Side-chain replacements in a minibinder against a DUF995 protein

The target is a DUF995 domain-containing protein from a Gammaproteobacteria bacterium.

Target sequence: MLKTVTVSIFTVALFSTAMQTAWADTALSGNEIKQVISGNTAVGHRPKKASKEYLTKSILIQTYFKVNNQLVERGLDARGSPFPAHGSWRVKKNKLCFTYSDSIRKSGKEMCRKVIRKDDGTYEILRKGKVKRVWKEILPGNPHNLE

Starting binder sequence: MSELEKLDFVSSKTYELSGGATITVHYSEKNNVVVKLKTSEGVFFYNNRGIAIASSDDDSLKPEDIEVDKDNVPSDEDEVEDLMLWILDRMDID

Modelled complex:
Amino acid sequence: MLKTVTVSIFTVALFSTAMQTAWADTALSGNEIKQVISGNTAVGHRPKKASKEYLTKSILIQTYFKVNNQLVERGLDARGSPFPAHGSWRVKKNKLCFTYSDSIRKSGKEMCRKVIRKDDGTYEILRKGKVKRVWKEILPGNPHNLE
Amino acid sequence: MSELEKLDFVSSKTYELSGGATITVHYSEKNNVVVKLKTSEGVFFYNNRGIAIASSDDDSLKPEDIEVDKDNVPSDEDEVEDLMLWILDRMDID
Repeated sequence: MLKTVTVSIFTVALFSTAMQTAWADTALSGNEIKQVISGNTAVGHRPKKASKEYLTKSILIQTYFKVNNQLVERGLDARGSPFPAHGSWRVKKNKLCFTYSDSIRKSGKEMCRKVIRKDDGTYEILRKGKVKRVWKEILPGNPHNLE
Repeated sequence: MSELEKLDFVSSKTYELSGGATITVHYSEKNNVVVKLKTSEGVFFYNNRGIAIASSDDDSLKPEDIEVDKDNVPSDEDEVEDLMLWILDRMDID
């Protein structure tokens, strides 16, 4: 009596970046970027930098990356009042690309960034080697009800 | 609907940015604001909610041409700085 057992091996292409070494920063692949942000909310700020006079602090920025490739973002002032923004996002090769739809510029520019995972669990968002934003936290879903 | 109005501006502050752009806050007598961002790509005006509502290739637009929400007056300079930082973040400016 022959019994055939079919084991369905789900050969998902595991990009097992097996273990991130804790001592090195890691540039995320496009698929890794999607895994981090799609359907989730990034909480962060511009990096703090000295300016010539007053523009040295940062503003809290929350960005909800909808699974439909739309985004909703707000900046919060020191009293928690919101500055709204809306746009779209996609992954292009190994970069996060986004466009704000509430711009009045003649040709809205798609802006593309590298995403670097830091050893402390935060993320840096880079244009041409320059940090443009830091994500301190990735929240599951849309807990702040951004719309 | 919020009421939009054009204001007379009585003072301004200008900040030079590291990349050569400038950001200018124009203040009305009642401390309402319009923000002008002058870049190599053009001149942009933002209302007191941080929304870009006018642009030109040159410096011909005036803050008095900009309609703002009369009810959204910043309460102090910290809120004005936050508005500028929000504008700079959206425009990818340092």

Every structure and effect described here comes from a computed prediction of the interface rather than from measurement.

1. What does D94->W do to the starting binder, the first template? D94 ends the binder's chain and forms salt bridges with target K130 and K132. Result: The variant is strongly disfavored by the calculation and has no reliable placement on the target. Tryptophan cannot pair with the lysines' charges, which probably matters here. D94 stays.

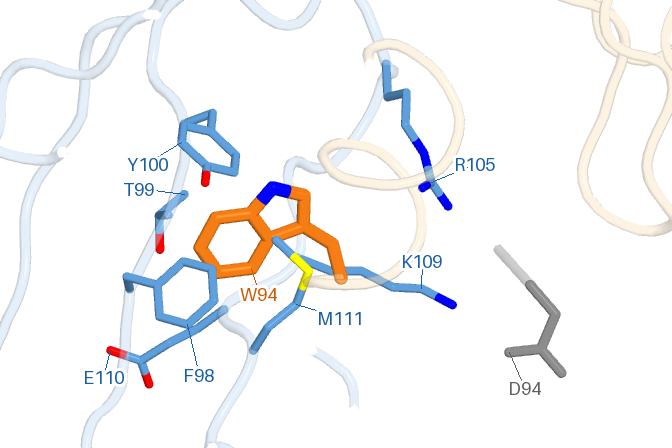
D94->W laid onto the template's pose, with the old side chain gray, the new one orange, and target residues including F98, Y100 and M111 blue. Dashes in these pictures mark polar contacts in a single prediction; the text counts only contacts that most of the models share.

2. How does E79->Q fare? Binder E79, in the interface helix, packs against target R79 and forms a salt bridge with it, while lying near target D77. Result: The calculation favors this variant, which becomes the template. Q79 still rests against target R79 and now hydrogen bonds to D77, so relief of repulsion between acids likely outweighs the lost salt bridge. Elsewhere, binder S55 and R90 gain contacts with target I104 and Y100, respectively.

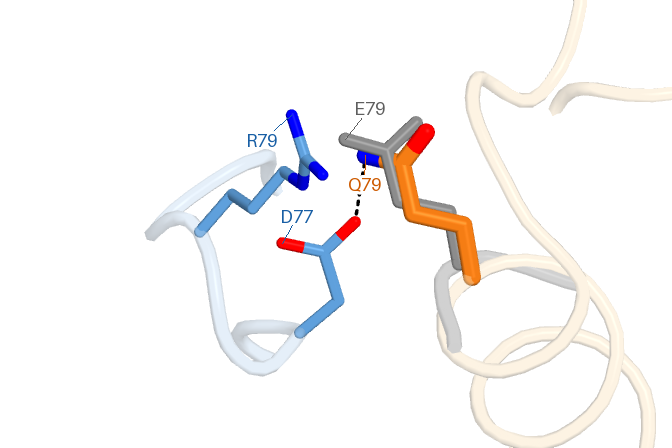
E79->Q beside target D77 and R79.

3. What follows from D89->G? This helix aspartate of the binder touches target R46 and pairs with target R133, close to the target's acidic E73. Result: It is heavily disfavored, with no dependable model of the complex. Glycine gives up the salt bridge and may also loosen the helix.

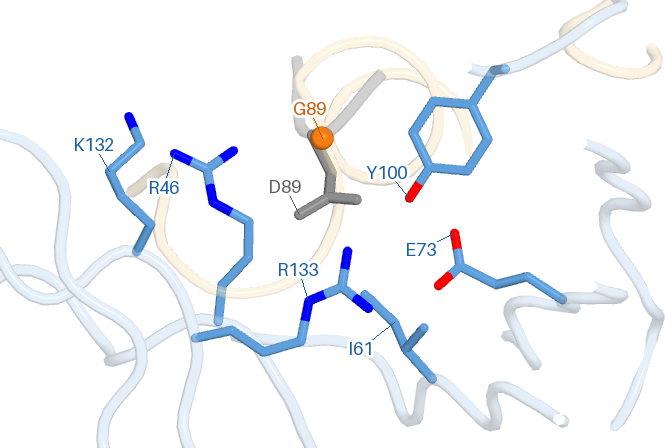
D89->G laid onto the template's pose, near target R46, E73 and R133.

4. What happens with Q79->A, where the binder's glutamine hydrogen bonds to target D77 and leans on target R79? Result: The calculation is about indifferent, and the template keeps Q79. Alanine only grazes target D77 and F83. This suggests that the hydrogen bond adds little, and that the earlier gain came mainly from removing a negative charge.

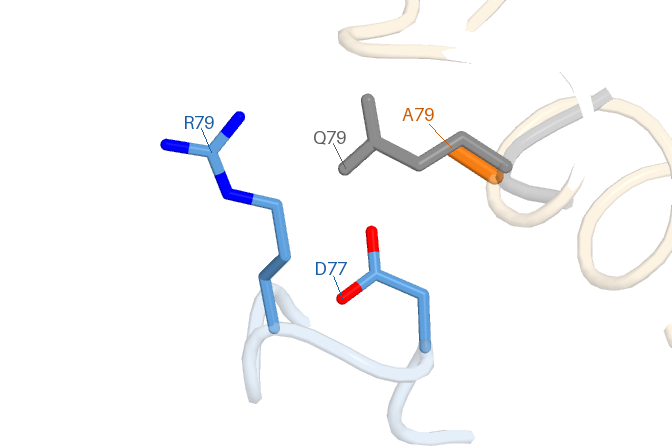
Q79->A with target D77 and R79.

5. How is D89->Q received? It puts a neutral amide in place of the binder acid that sits by target R46 and E73 and pairs with R133. Result: Like glycine, glutamine is strongly disfavored, and the binder's position becomes uncertain. Glutamine suits helices, so lost charge is the simpler explanation for both variants.

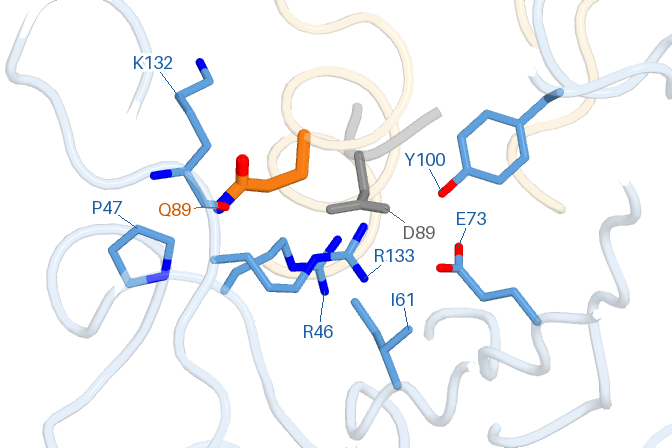
D89->Q among target R46, I61, E73 and R133.

6. What about Q79->D, which sets a short acid where the binder's glutamine meets target D77 and R79? Result: The calculation disfavors it by a wide margin and settles on no trustworthy arrangement. Renewed repulsion from target D77 is a plausible cause, since both acids tried here fare worse than glutamine or alanine.

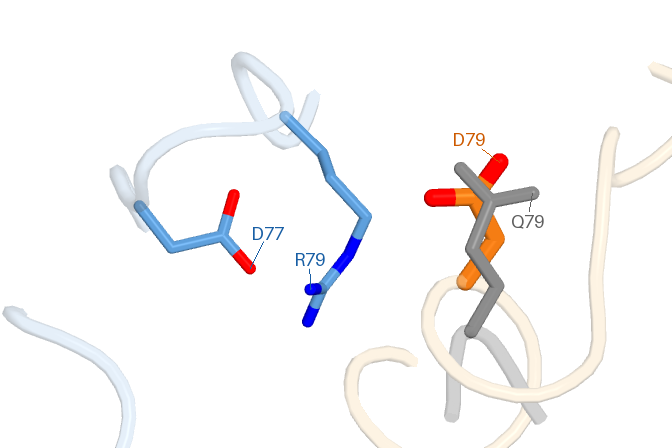
Q79->D next to target D77 and R79.

7. What is the effect of R90->Y? Late in the helix, binder R90 forms a salt bridge with target E73, hydrogen bonds to and packs against target Y100, and lies near target R133. Result: Tyrosine is sharply disfavored, leaving no reliable contacts to inspect. An aromatic ring apparently cannot make up for the charge pairing with E73.

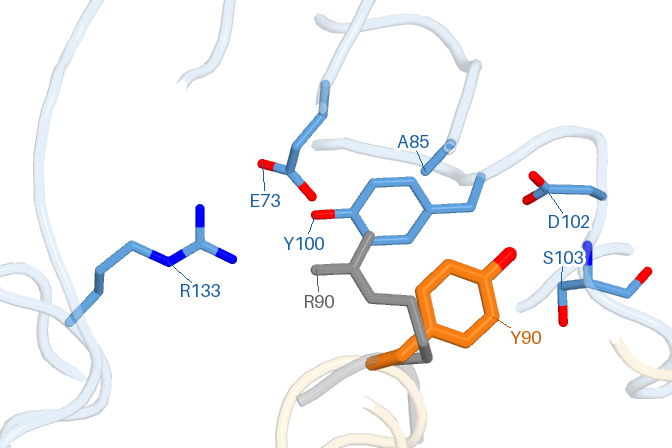
R90->Y laid onto the template's pose, with target E73, Y100 and R133.

8. What does D92->Q change? In the binder's tail, D92 touches target M111 and makes salt bridges with target R113, R127 and K132. Result: This replacement is strongly disfavored, and the complex is no longer modelled with confidence. Such a basic cluster probably needs a full negative charge, which an amide lacks.

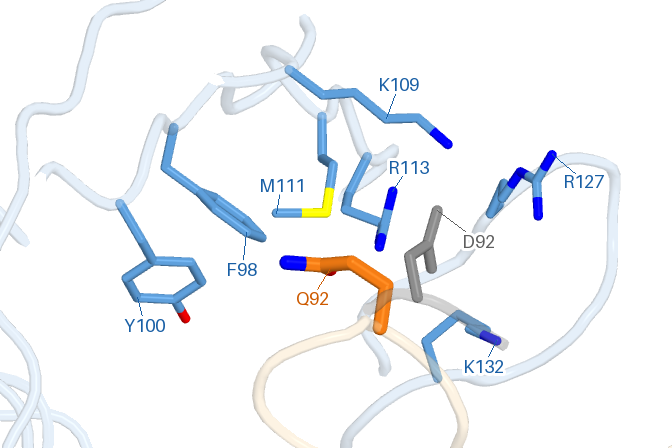
D92->Q laid onto the template's pose, near target M111, R113, R127 and K132.

9. And D92->W, which offers a large ring where the binder's aspartate meets target M111 and the same basic cluster? Result: Again the calculation heavily disfavors the variant and finds no convincing fit. Bulk may contribute, but the similar outcome with glutamine points to the missing charge. The template retains D92.

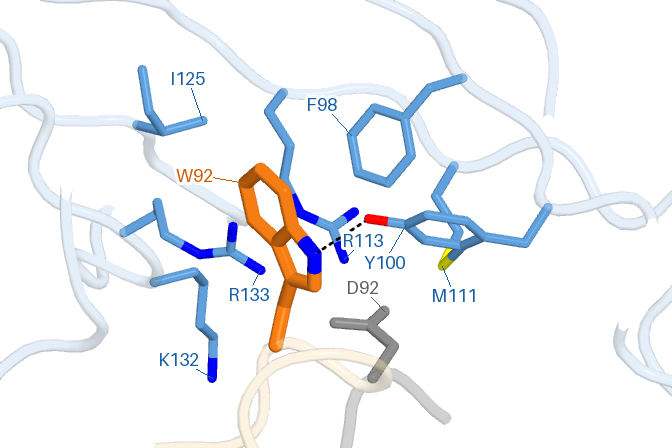
D92->W among target Y100, M111, R113 and K132.

10. How does D82->S compare with the template? From the helix, binder D82 pairs with target K57, hydrogen bonds to the backbone of target A78, and presses against target I59, F83 and the acidic D77. Result: Serine is favored by the calculation and is carried forward. It keeps the backbone hydrogen bond and the packing with D77 and F83, but loses the salt bridge. Binder L85 gains contact with target S58 and I59, while some other contacts lapse. As at binder position 79, removing an acid beside target D77 seems worth a salt bridge.

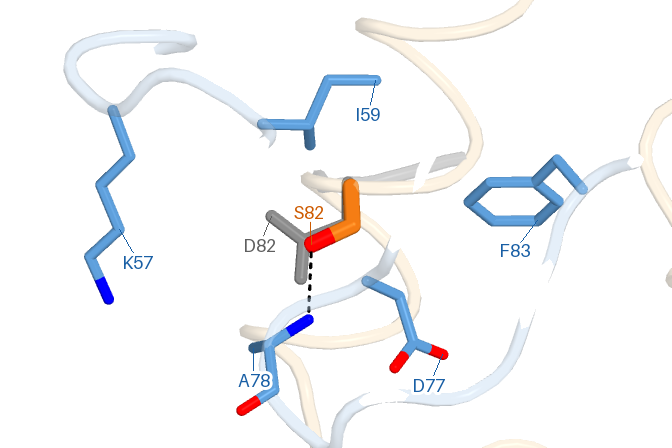
D82->S with target K57, I59, D77, A78 and F83.

11. What comes of L17->V in the binder's first strand, where leucine only brushes target Y54 and L55? Result: The calculation favors valine, and it joins the template. V17 makes just a glancing contact with target L55, so the contacts do not explain the gain. Valine's general preference for strands may play a part.

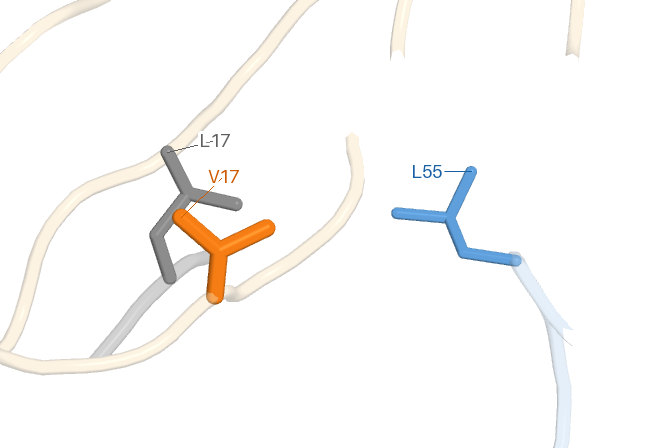
L17->V near target L55.

12. What do D57->T and M91->F do together? Binder D57 lies in a loop with no lasting target contact, while binder M91, at the helix's end, packs against target R105 and makes a backbone hydrogen bond to it. Result: The pair is favored and gives the new template. T57 lightly touches target K106, and F91 lies against R105 without the hydrogen bond. An aromatic ring can pair well with arginine, but neither replacement is tested alone, so neither can take the credit.

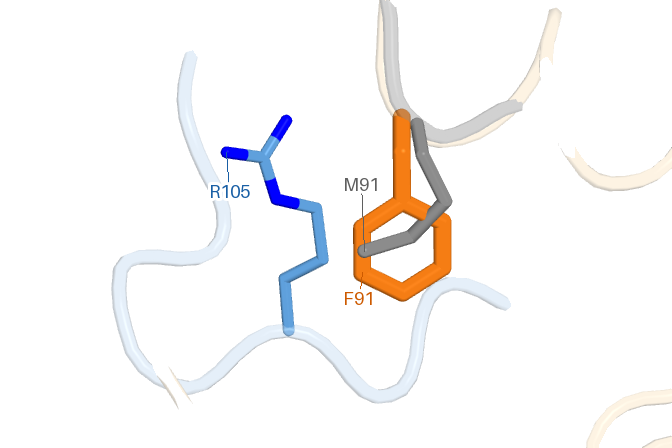
M91->F beside target R105.

13. What happens with R49->F, at a binder loop position that skims target P82, F83 and P84? Result: It is strongly disfavored, so R49 remains. Phenylalanine makes only faint contact with target F83 and P84. Binder S82 loses its hydrogen bond to target A78, and target R79 trades contact with binder Q79 for binder S75. The helix may sit differently, though the local contacts do not account for so large an effect.

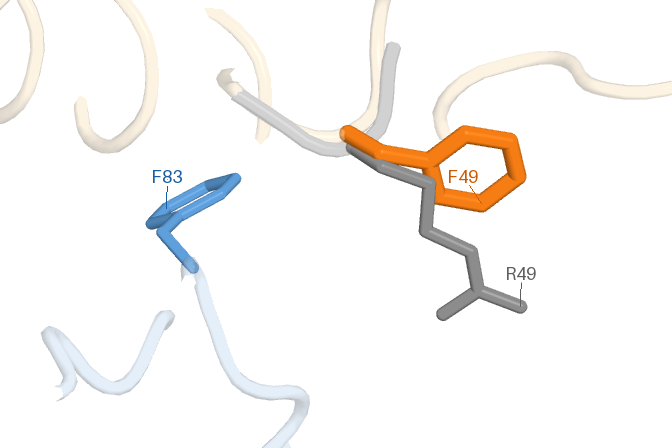
R49->F near target F83.

14. How do E41->H and F44->S fare as a pair? The binder's loop residue E41 forms a salt bridge with target R105, and its strand residue F44 rests on target I104. Result: The calculation disfavors them, and the template is unchanged. H41 has no persistent target contact and S44 scarcely reaches I104, although binder D94 gains a salt bridge with target K49. Either loss, or both, could be responsible.

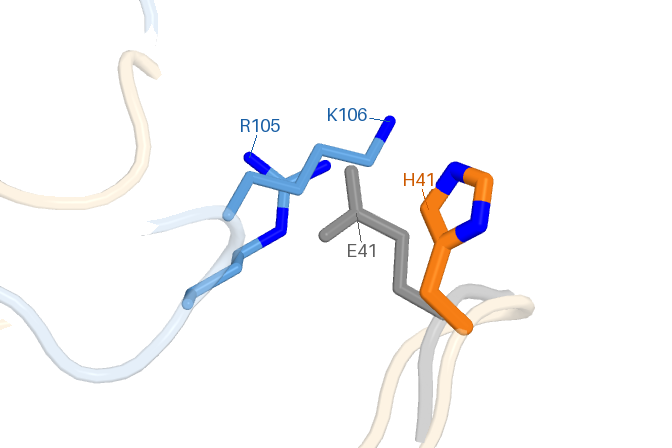
E41->H with target R105 and K106.

15. What does A52->H do, where a small binder loop residue sits against target I104? Result: Histidine is disfavored and is not adopted. It still packs against I104, so the contacts give no clear reason. A larger, more polar ring may suit this hydrophobic spot less well.

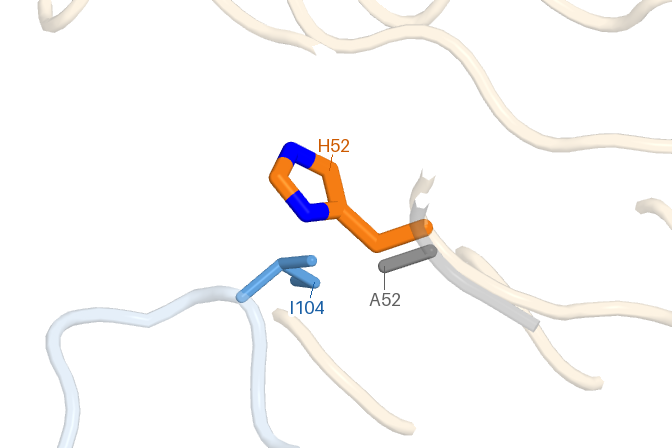
A52->H against target I104.

The best design overall is variant 12, which carries L17->V, D57->T, E79->Q, D82->S and M91->F. The calculation strongly favors it over the start and models its interface with confidence.

Final binder sequence: MSELEKLDFVSSKTYEVSGGATITVHYSEKNNVVVKLKTSEGVFFYNNRGIAIASSTDDSLKPEDIEVDKDNVPSDEDQVESLMLWILDRFDID

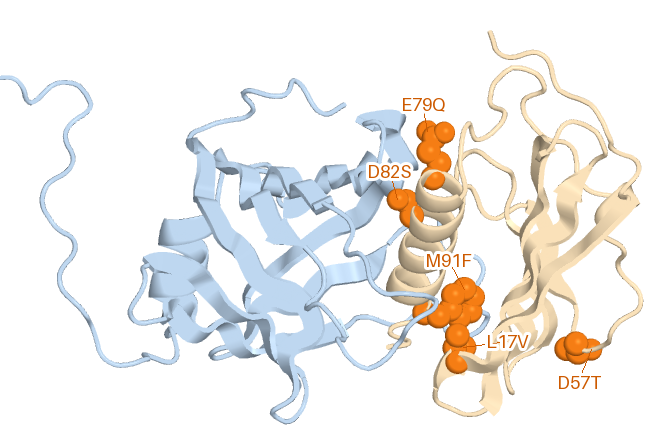
The whole final complex, with the target pale blue, the binder pale orange, and side chains that differ from the start as orange spheres.

The predictions favor a binder whose helix and tail match the target's charges site by site. They favor aspartate at binder 89 for target R46 and R133, at binder 92 for target R113, R127 and K132, and at binder 94 for target K130 and K132, along with arginine at binder 90 for target E73 and Y100. Every uncharged replacement tried at these positions is strongly disfavored. Beside target D77, however, neutral residues are preferred even at the price of salt bridges: glutamine or alanine at binder 79, and serine at binder 82.

Hydrophobic packing completes the modelled interface. Binder L83, M84, L85 and W86 cover a target surface that includes L55, I59 and F83, although no variant tests them. Valine is favored at binder 17, and binder T57 and F91 are supported only as a pair. The predictions argue against acids next to target D77, phenylalanine at binder 49, histidine at binder 52, and giving up binder E41 and F44 together where they meet target R105 and I104.